The target is a DUF3572 family protein from Hyphomicrobiales, or possibly one domain of it. Its binding site spans several helices, their connecting loops and the C-terminal tail. The binder is a nanobody, numbered sequentially along its chain. All structures and binding outcomes here are computed, not measured.

Target sequence: MPIKERPAERARADDIALQALTFLAGDAERIAGFLEATGLDPSGLRDAVKRADFGAGVLAYLLSDEPLLLVFCAHASVEPATVSRAHDLLSPPVDPDSVVRRAH

Starting nanobody: EVQLQESGGGLVQAGGSLRLSCAASGRSIVLYSMGWFRQAPGKEREFVAEIRLSDGSTYYADSVKGRFTISRDNAKNTVYLQMNSLKPEDTAVYYCAAVRLLNRDKYYWGQGTQVTVSS

Structure prediction before any mutation:
């Protein structure tokens, strides 16, 4: 479904994703859980933050773990629906190379 | 460590339909992209369709667009491939594959299910 992009709404979504990453990184168990669940290893995190899908990946992780999502929402003073909308705004189109490259 | 099990393959006449299923266990599929590949004898494995489970976005190989539909049922931890208007050239072993959302270096594969389309 098309989501009408607005510069201010996109910027807020990016900020929410950054807050989410900061929240996860501030606790060793939280960041380890994120890396394991999303497939990142610790050495790849520096490069991963440059990926177009990184912010969406951070928010997808939180949305998949309701207890942790609610702690984040209380920390960031946002509603879960706001996190869900941010995730939708940040999600890139599916890249044909994301699966095809592995077939080699 | 997600584990994948395909089902739904078989013999079908050209023009017919089949629905493949890929049931995942071990982990929720929400943080994966999942898809289907196929390999005919003597040919390279080729991409068929992909769905990103976090938002439901899909992508299809040109050879199957308009005929095949990938879909999901997150409650059943399962992805489907509806194959309509089947042609003899669709004959292949179909493999389900999954890759973690942010790390495309490790794929998880099912065992494959045979689809045979007779003329």

Each candidate is built from, and compared with, the best design so far, called the baseline. Changes are always in the binder.

## Candidate 1: positions 31 and 100

The changes are leucine 31 to phenylalanine in CDR1 and arginine 100 to tyrosine in CDR3. Leu31 rests against target Ala37, Ala60, Tyr61 and Ser64, while Arg100 forms a salt bridge with target Glu36. Predicted binding holds steady, so the baseline stays. The pose shifts, Phe31 finds no lasting contact, and Tyr100 lies against target Ala37, Thr38 and Gly39. New backbone hydrogen bonds from binder Val30 and Asn103 may offset the lost bridge.

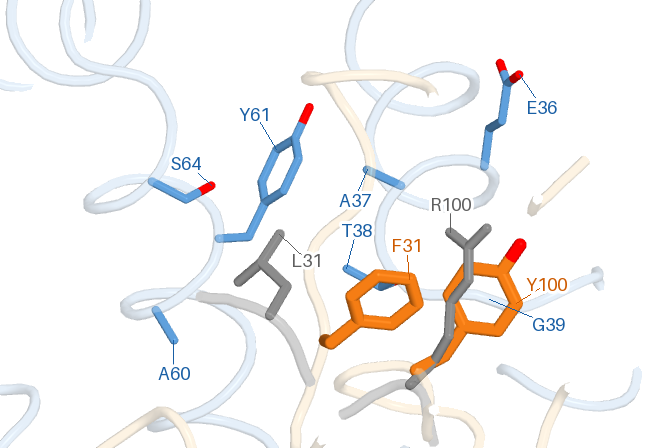
Leucine 31 to phenylalanine and arginine 100 to tyrosine near target Glu36 and Tyr61, with old side chains gray, new ones orange and target residues blue. In every panel, a dashed line is a polar contact in that particular model; a bond that most other predictions lack is treated as absent in the text.

## Candidate 2: positions 54 and 102

Serine 54 to arginine in CDR2 accompanies leucine 102 to phenylalanine in CDR3. Ser54 grazes target Ala60 and His87; Leu102 nestles among target Phe34, Thr38, Leu40, Asp53, Phe54 and Gly57. This variant's predicted affinity sinks far below the baseline. No reliable pose emerges, and either larger side chain could be responsible.

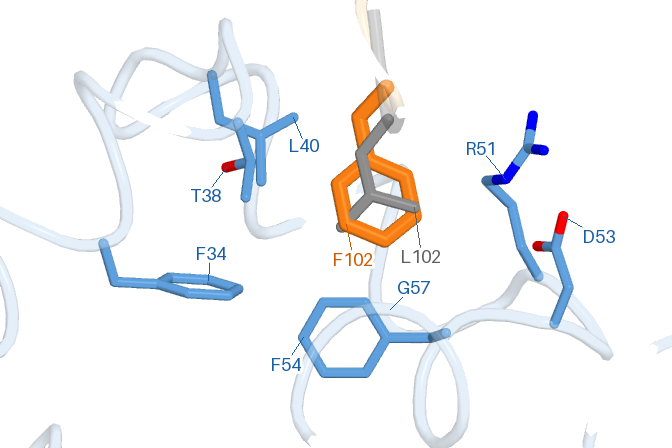
Leucine 102 to phenylalanine among target Phe34, Leu40 and Phe54.

## Candidate 3: positions 52 and 107

The changes are arginine 52 to glutamate in CDR2 and tyrosine 107 to glutamate in CDR3. Arg52 hydrogen-bonds to the backbone of target Pro92, and Tyr107 to that of target Ser98. Swap these in and the modelled binder ends up much weaker. Its placement is uncertain, plausibly because glutamate cannot donate either hydrogen bond.

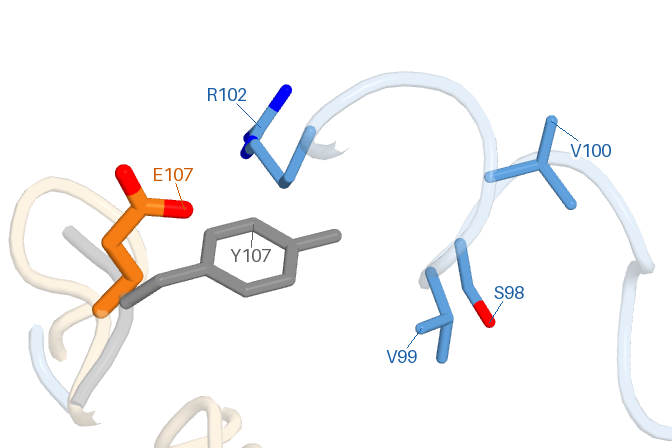
Tyrosine 107 to glutamate, overlaid on the baseline pose near target Ser98 and Arg102.

## Candidate 4: positions 100 and 102

Arginine 100 to histidine is paired with leucine 102 to alanine, altering the bridge to target Glu36 and the side chain beside target Phe54. The nanobody is now expected to bind far less readily. It has no dependable pose; alanine probably leaves the hydrophobic pocket underfilled, though histidine may also contribute.

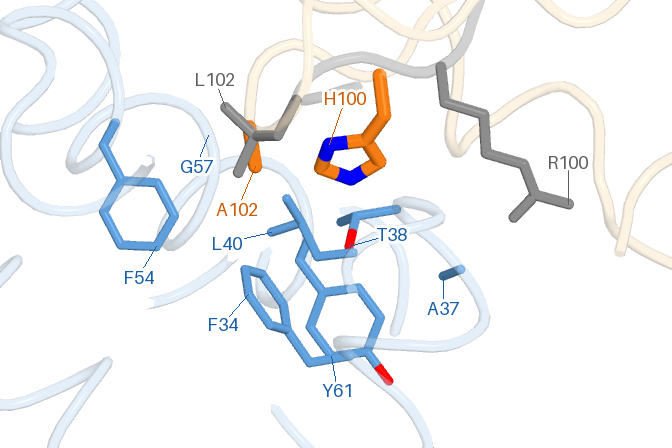
Arginine 100 to histidine and leucine 102 to alanine near target Thr38, Leu40 and Phe54.

## Candidate 5: positions 27, 50, 105 and 107

This candidate combines arginine 27 to glycine, glutamate 50 to tyrosine, aspartate 105 to glutamate and tyrosine 107 to leucine. In CDR1, Arg27 bridges to target Glu36. The others hold the target's tail: Glu50 at Val94 and Val99, and Asp105 and Tyr107 at Arg102. Predicted binding worsens sharply. With no trustworthy pose, the cost cannot be divided among the changes.

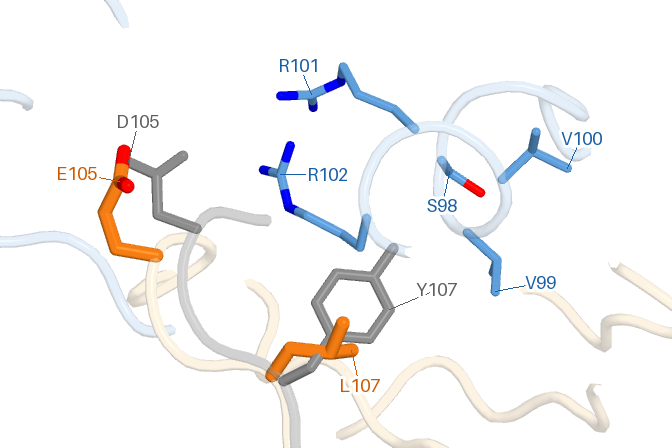
Aspartate 105 to glutamate and tyrosine 107 to leucine, overlaid on the baseline pose near target Ser98 and Arg102.

## Candidate 6: positions 54 and 101

The changes are serine 54 to methionine and leucine 101 to isoleucine. Ser54 only brushes the target, while Leu101, in CDR3, touches target Gly57. Computed affinity rises, making this the baseline. Met54 reaches target Ala60 and Ile101 meets target Thr38, so better nonpolar packing at either place may explain the gain.

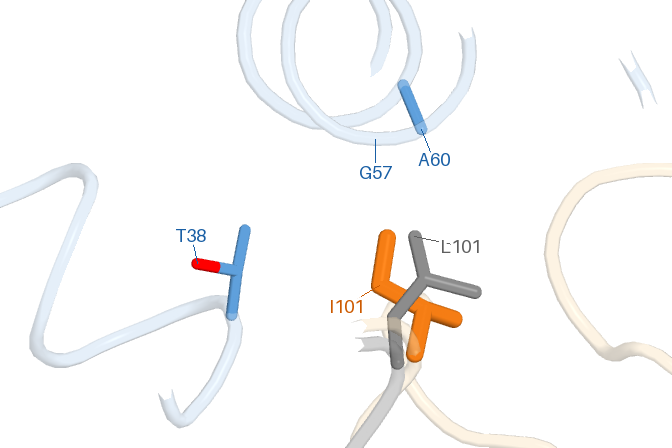
Leucine 101 to isoleucine near target Thr38, Gly57 and Ala60.

## Candidate 7: positions 54 and 55

Methionine 54 to isoleucine comes with aspartate 55 to threonine. Met54 leans on target Ala60; Asp55 has no persistent partner. With these swaps, the prediction is a much weaker binder. No clear pose forms, perhaps because adjacent beta-branched residues strain the CDR2 turn.

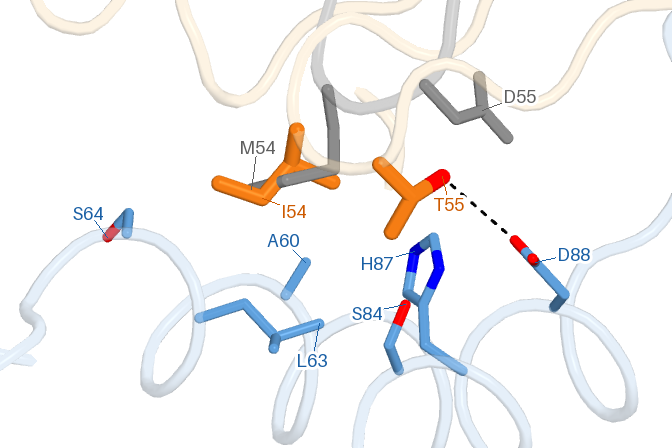
Methionine 54 to isoleucine and aspartate 55 to threonine near target Ala60 and His87.

## Candidate 8: positions 28 and 54

Serine 28 to asparagine in CDR1 joins methionine 54 to serine. Ser28 makes no regular contact, and Met54 touches target Ala60. The nanobody is predicted to bind more readily and becomes the baseline. Asn28 meets target Ala37, a possible source of the gain, while Ser54 again skims the surface. Methionine's packing thus appears dispensable.

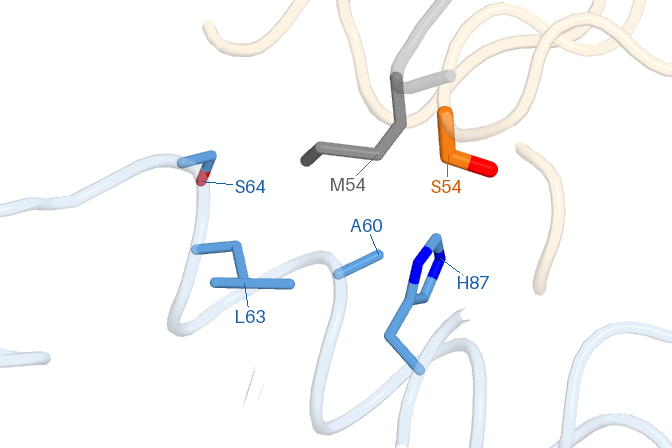
Methionine 54 to serine near target Ala60 and His87.

## Candidate 9: positions 104 and 106

The changes, both in CDR3, are arginine 104 to serine and lysine 106 to tyrosine. Arg104 lies against target Arg102, whereas Lys106 is unengaged. Modelled binding worsens. Both replacements make only glancing contact, and the binder's Asn28 and Tyr107 lose their packing, which may account for the decline.

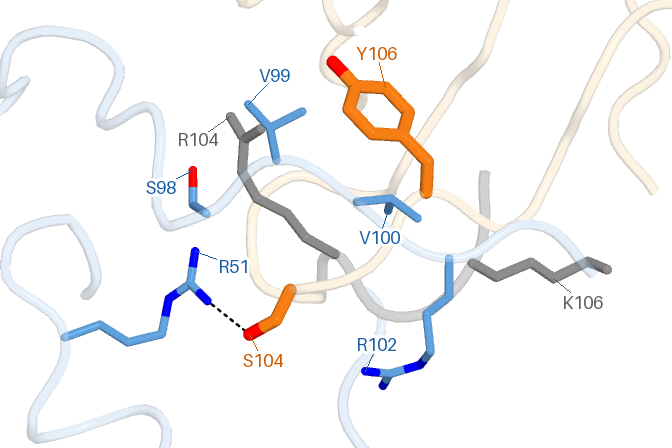
Arginine 104 to serine and lysine 106 to tyrosine near target Arg51, Ser98 and Arg102.

## Candidate 10: positions 58 and 105

Threonine 58 to proline is combined with aspartate 105 to arginine. Thr58 grazes target Val94, and Asp105 has no steady partner in this baseline. Expected affinity falls below the baseline's. Neither new residue engages the target, so the contacts do not explain the loss.

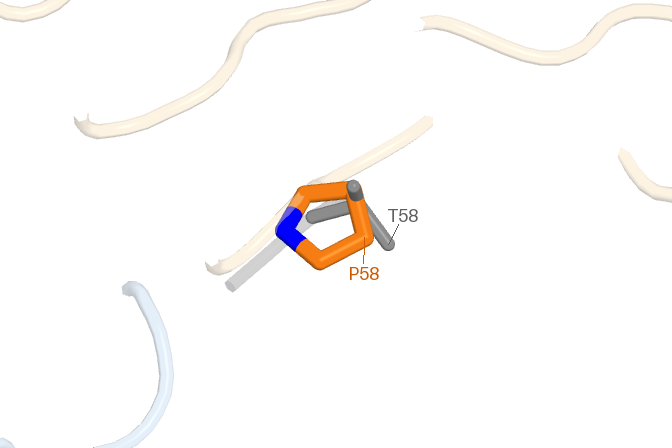
Threonine 58 to proline, with no target residue near enough to draw.

## Candidate 11: positions 54, 102, 103 and 107

The changes are serine 54 to lysine, leucine 102 to isoleucine, asparagine 103 to phenylalanine and tyrosine 107 to histidine. Ser54 skims target His87, Leu102 occupies the pocket by target Phe54, Asn103 hydrogen-bonds to the backbone of target Gly39, and Tyr107 touches target Arg102. Together they leave a far weaker predicted binder. The pose is unresolved, and losing Asn103's hydrogen bond is just one possible cause.

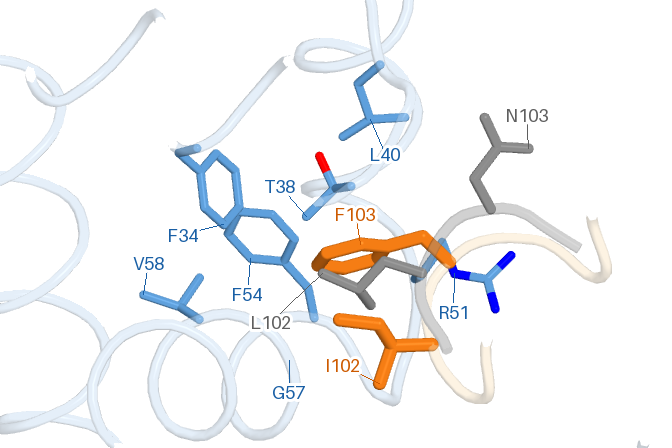
Leucine 102 to isoleucine and asparagine 103 to phenylalanine near target Thr38, Leu40 and Phe54.

## Candidate 12: positions 52 and 102

Arginine 52 to lysine accompanies leucine 102 to tyrosine. Arg52 holds target Pro92, and Leu102 contacts target Thr38, Asp53, Phe54 and Gly57. The nanobody now binds more readily in the model and becomes the baseline. In a shifted pose, Lys52 forms a salt bridge with target Asp53, despite the like charge of target Arg51 nearby. Tyr102 sits among target Thr38, Leu40, Arg51 and Phe54 and hydrogen-bonds to the Asp53 backbone. That bond may suit a pocket with a polar edge, but the different partner changes prevent a direct comparison with phenylalanine.

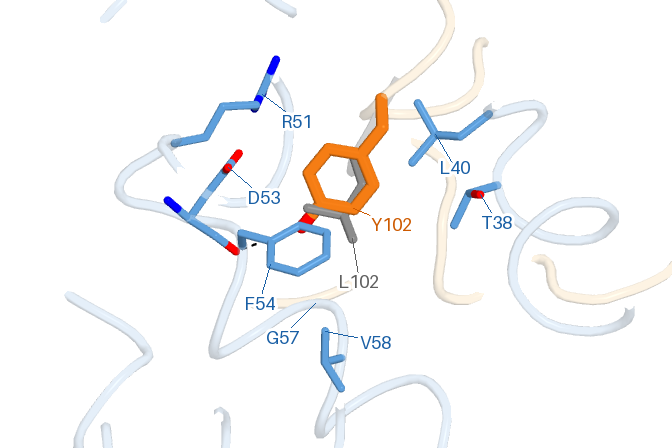
Leucine 102 to tyrosine among target Leu40, Arg51, Asp53 and Phe54.

## Candidate 13: positions 59, 99, 101 and 103

This candidate carries tyrosine 59 to serine, valine 99 to threonine, isoleucine 101 to leucine and asparagine 103 to serine. Tyr59 touches target Pro96, Val99 has no partner, Ile101 brushes target Arg51 and Asp53, and Asn103 bonds to target Gly39. Predicted binding improves, and all these changes enter the baseline. Ser103 hydrogen-bonds to the backbone of target Thr38, while the other replacements make little or no contact. The gain may come from another shift in pose, which lets binder Asn28 hydrogen-bond to target Ser64 and binder Leu31 reach target Phe34 and Gly57.

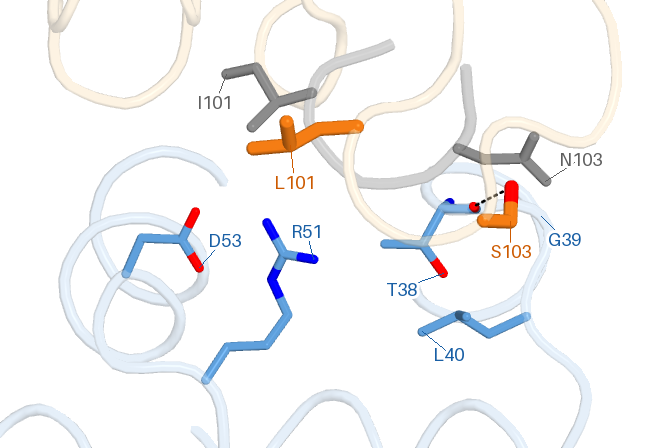
Isoleucine 101 to leucine and asparagine 103 to serine near target Thr38, Gly39 and Asp53.

## Candidate 14: positions 100 and 102

The changes are arginine 100 to threonine and tyrosine 102 to leucine. Arg100 bridges to target Glu36, and Tyr102 fills the pocket, now including target Ala48. Computed affinity drops far below the baseline. No convincing pose remains. Leucine served in earlier baselines, so suspicion falls on the short, neutral threonine, although the shifted pose may also need tyrosine.

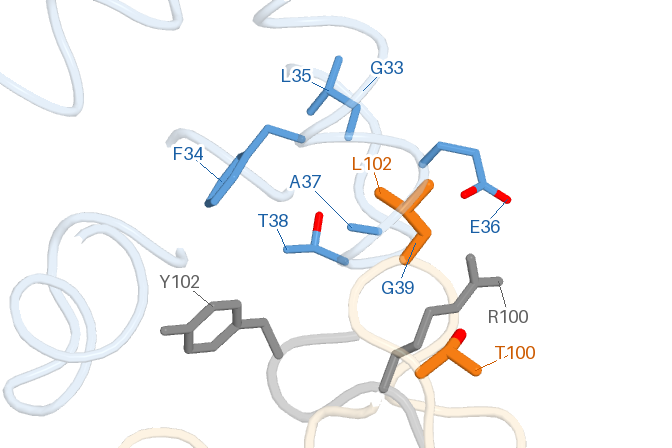
Arginine 100 to threonine and tyrosine 102 to leucine, overlaid on the baseline pose near target Glu36 and Thr38.

## Candidate 15: positions 27 and 55

Arginine 27 to lysine is paired with aspartate 55 to serine. Arg27 forms a salt bridge with target Glu36, and Asp55 rests on target Ser91 and Pro92. Swap these in and the binder is predicted to be much weaker. Lys27 loses the bridge, Ser55 keeps only Ser91, and the pose moves, breaking binder Asn28's hydrogen bond. Positive charge alone may not replace arginine's reach and geometry.

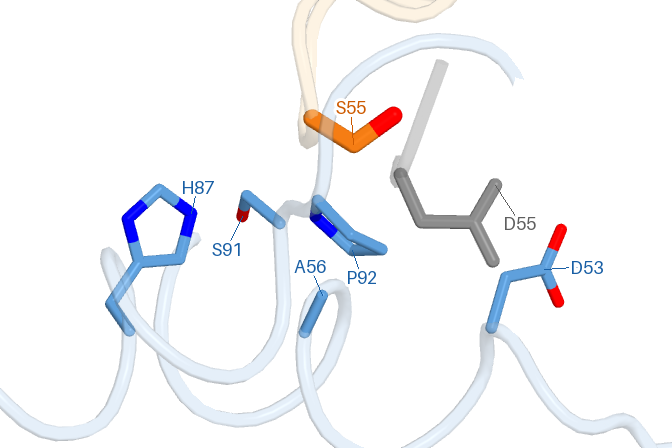
Aspartate 55 to serine near target Ser91 and Pro92.

## Candidate 16: positions 54 and 57

The changes, both in CDR2, are serine 54 to tyrosine and serine 57 to methionine. Ser54 makes a backbone hydrogen bond with target His87, and Ser57 touches target Pro92. The nanobody is expected to bind far less readily. Yet Tyr54 hydrogen-bonds to target Asp53 and lies along Ala56, Gly57 and Ala60, while Met57 adds target Asp95. Their bulk probably displaces the binder: the pose shifts, and binder Asp55 leaves target Ser91 and Pro92.

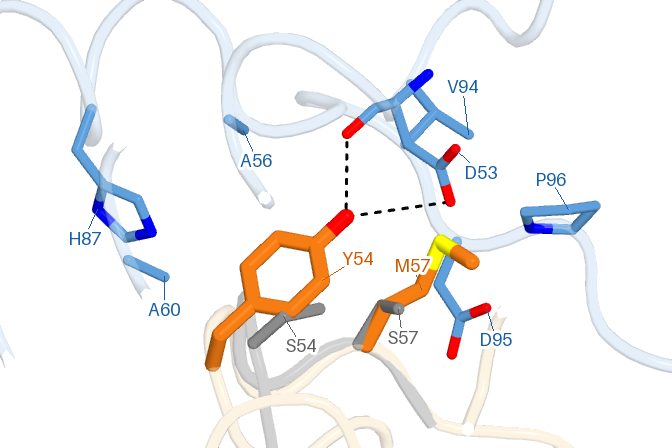
Serine 54 to tyrosine and serine 57 to methionine near target Asp53, His87 and Asp95, with the old binder overlaid on the new pose.

## Candidate 17: positions 101 and 105

Leucine 101 to lysine comes with aspartate 105 to threonine. Leu101 lightly touches target Arg51 and Asp53, and Asp105 grazes target Gly39. Predicted binding worsens greatly. No credible pose appears; such faint contacts explain little, though lysine might be repelled by target Arg51.

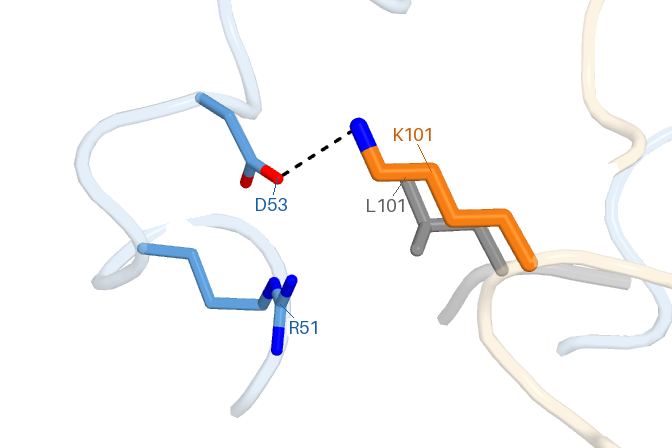
Leucine 101 to lysine near target Arg51 and Asp53.

## What the target wants

Candidate 13 is the best design overall, with a confidently modelled interface and far better predicted binding than the start.

Final nanobody: EVQLQESGGGLVQAGGSLRLSCAASGRNIVLYSMGWFRQAPGKEREFVAEIKLSDGSTSYADSVKGRFTISRDNAKNTVYLQMNSLKPEDTAVYYCAATRLYSRDKYYWGQGTQVTVSS

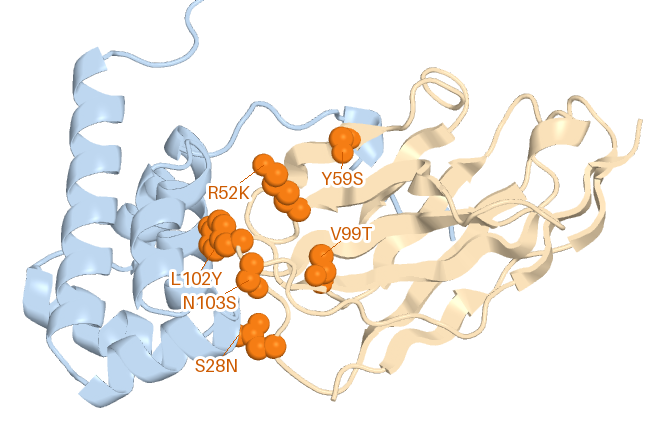
The final complex, with the target pale blue, the binder pale orange and side chains that differ from the start as orange spheres.

The predictions favor a large side chain at binder position 102, with tyrosine filling the pocket of target Thr38, Leu40, Ala48, Arg51 and Phe54. They favor arginines at 27 and 100 for target Glu36, although tyrosine at 100 is tolerated in one early pairing, and lysine at 52 for target Asp53. Binder Leu31 supplies hydrophobic packing against target Phe34 and Tyr61, while the small, polar Asn28 and Ser103 hydrogen-bond to target Ser64 and Thr38. In CDR2, compact Ser54, Asp55 and Ser57 suit the surface from target His87 to Pro92, and the binder's framework meets the tail at target Asp97, Ser98 and Val100.

The predictions disfavor shortening binder positions 100 and 102, placing charged or aromatic bulk at 54, putting lysine at 101, and replacing Arg27, Asp55, Asp105 or Tyr107. Because every change is tested alongside others, these preferences remain inferences about combinations.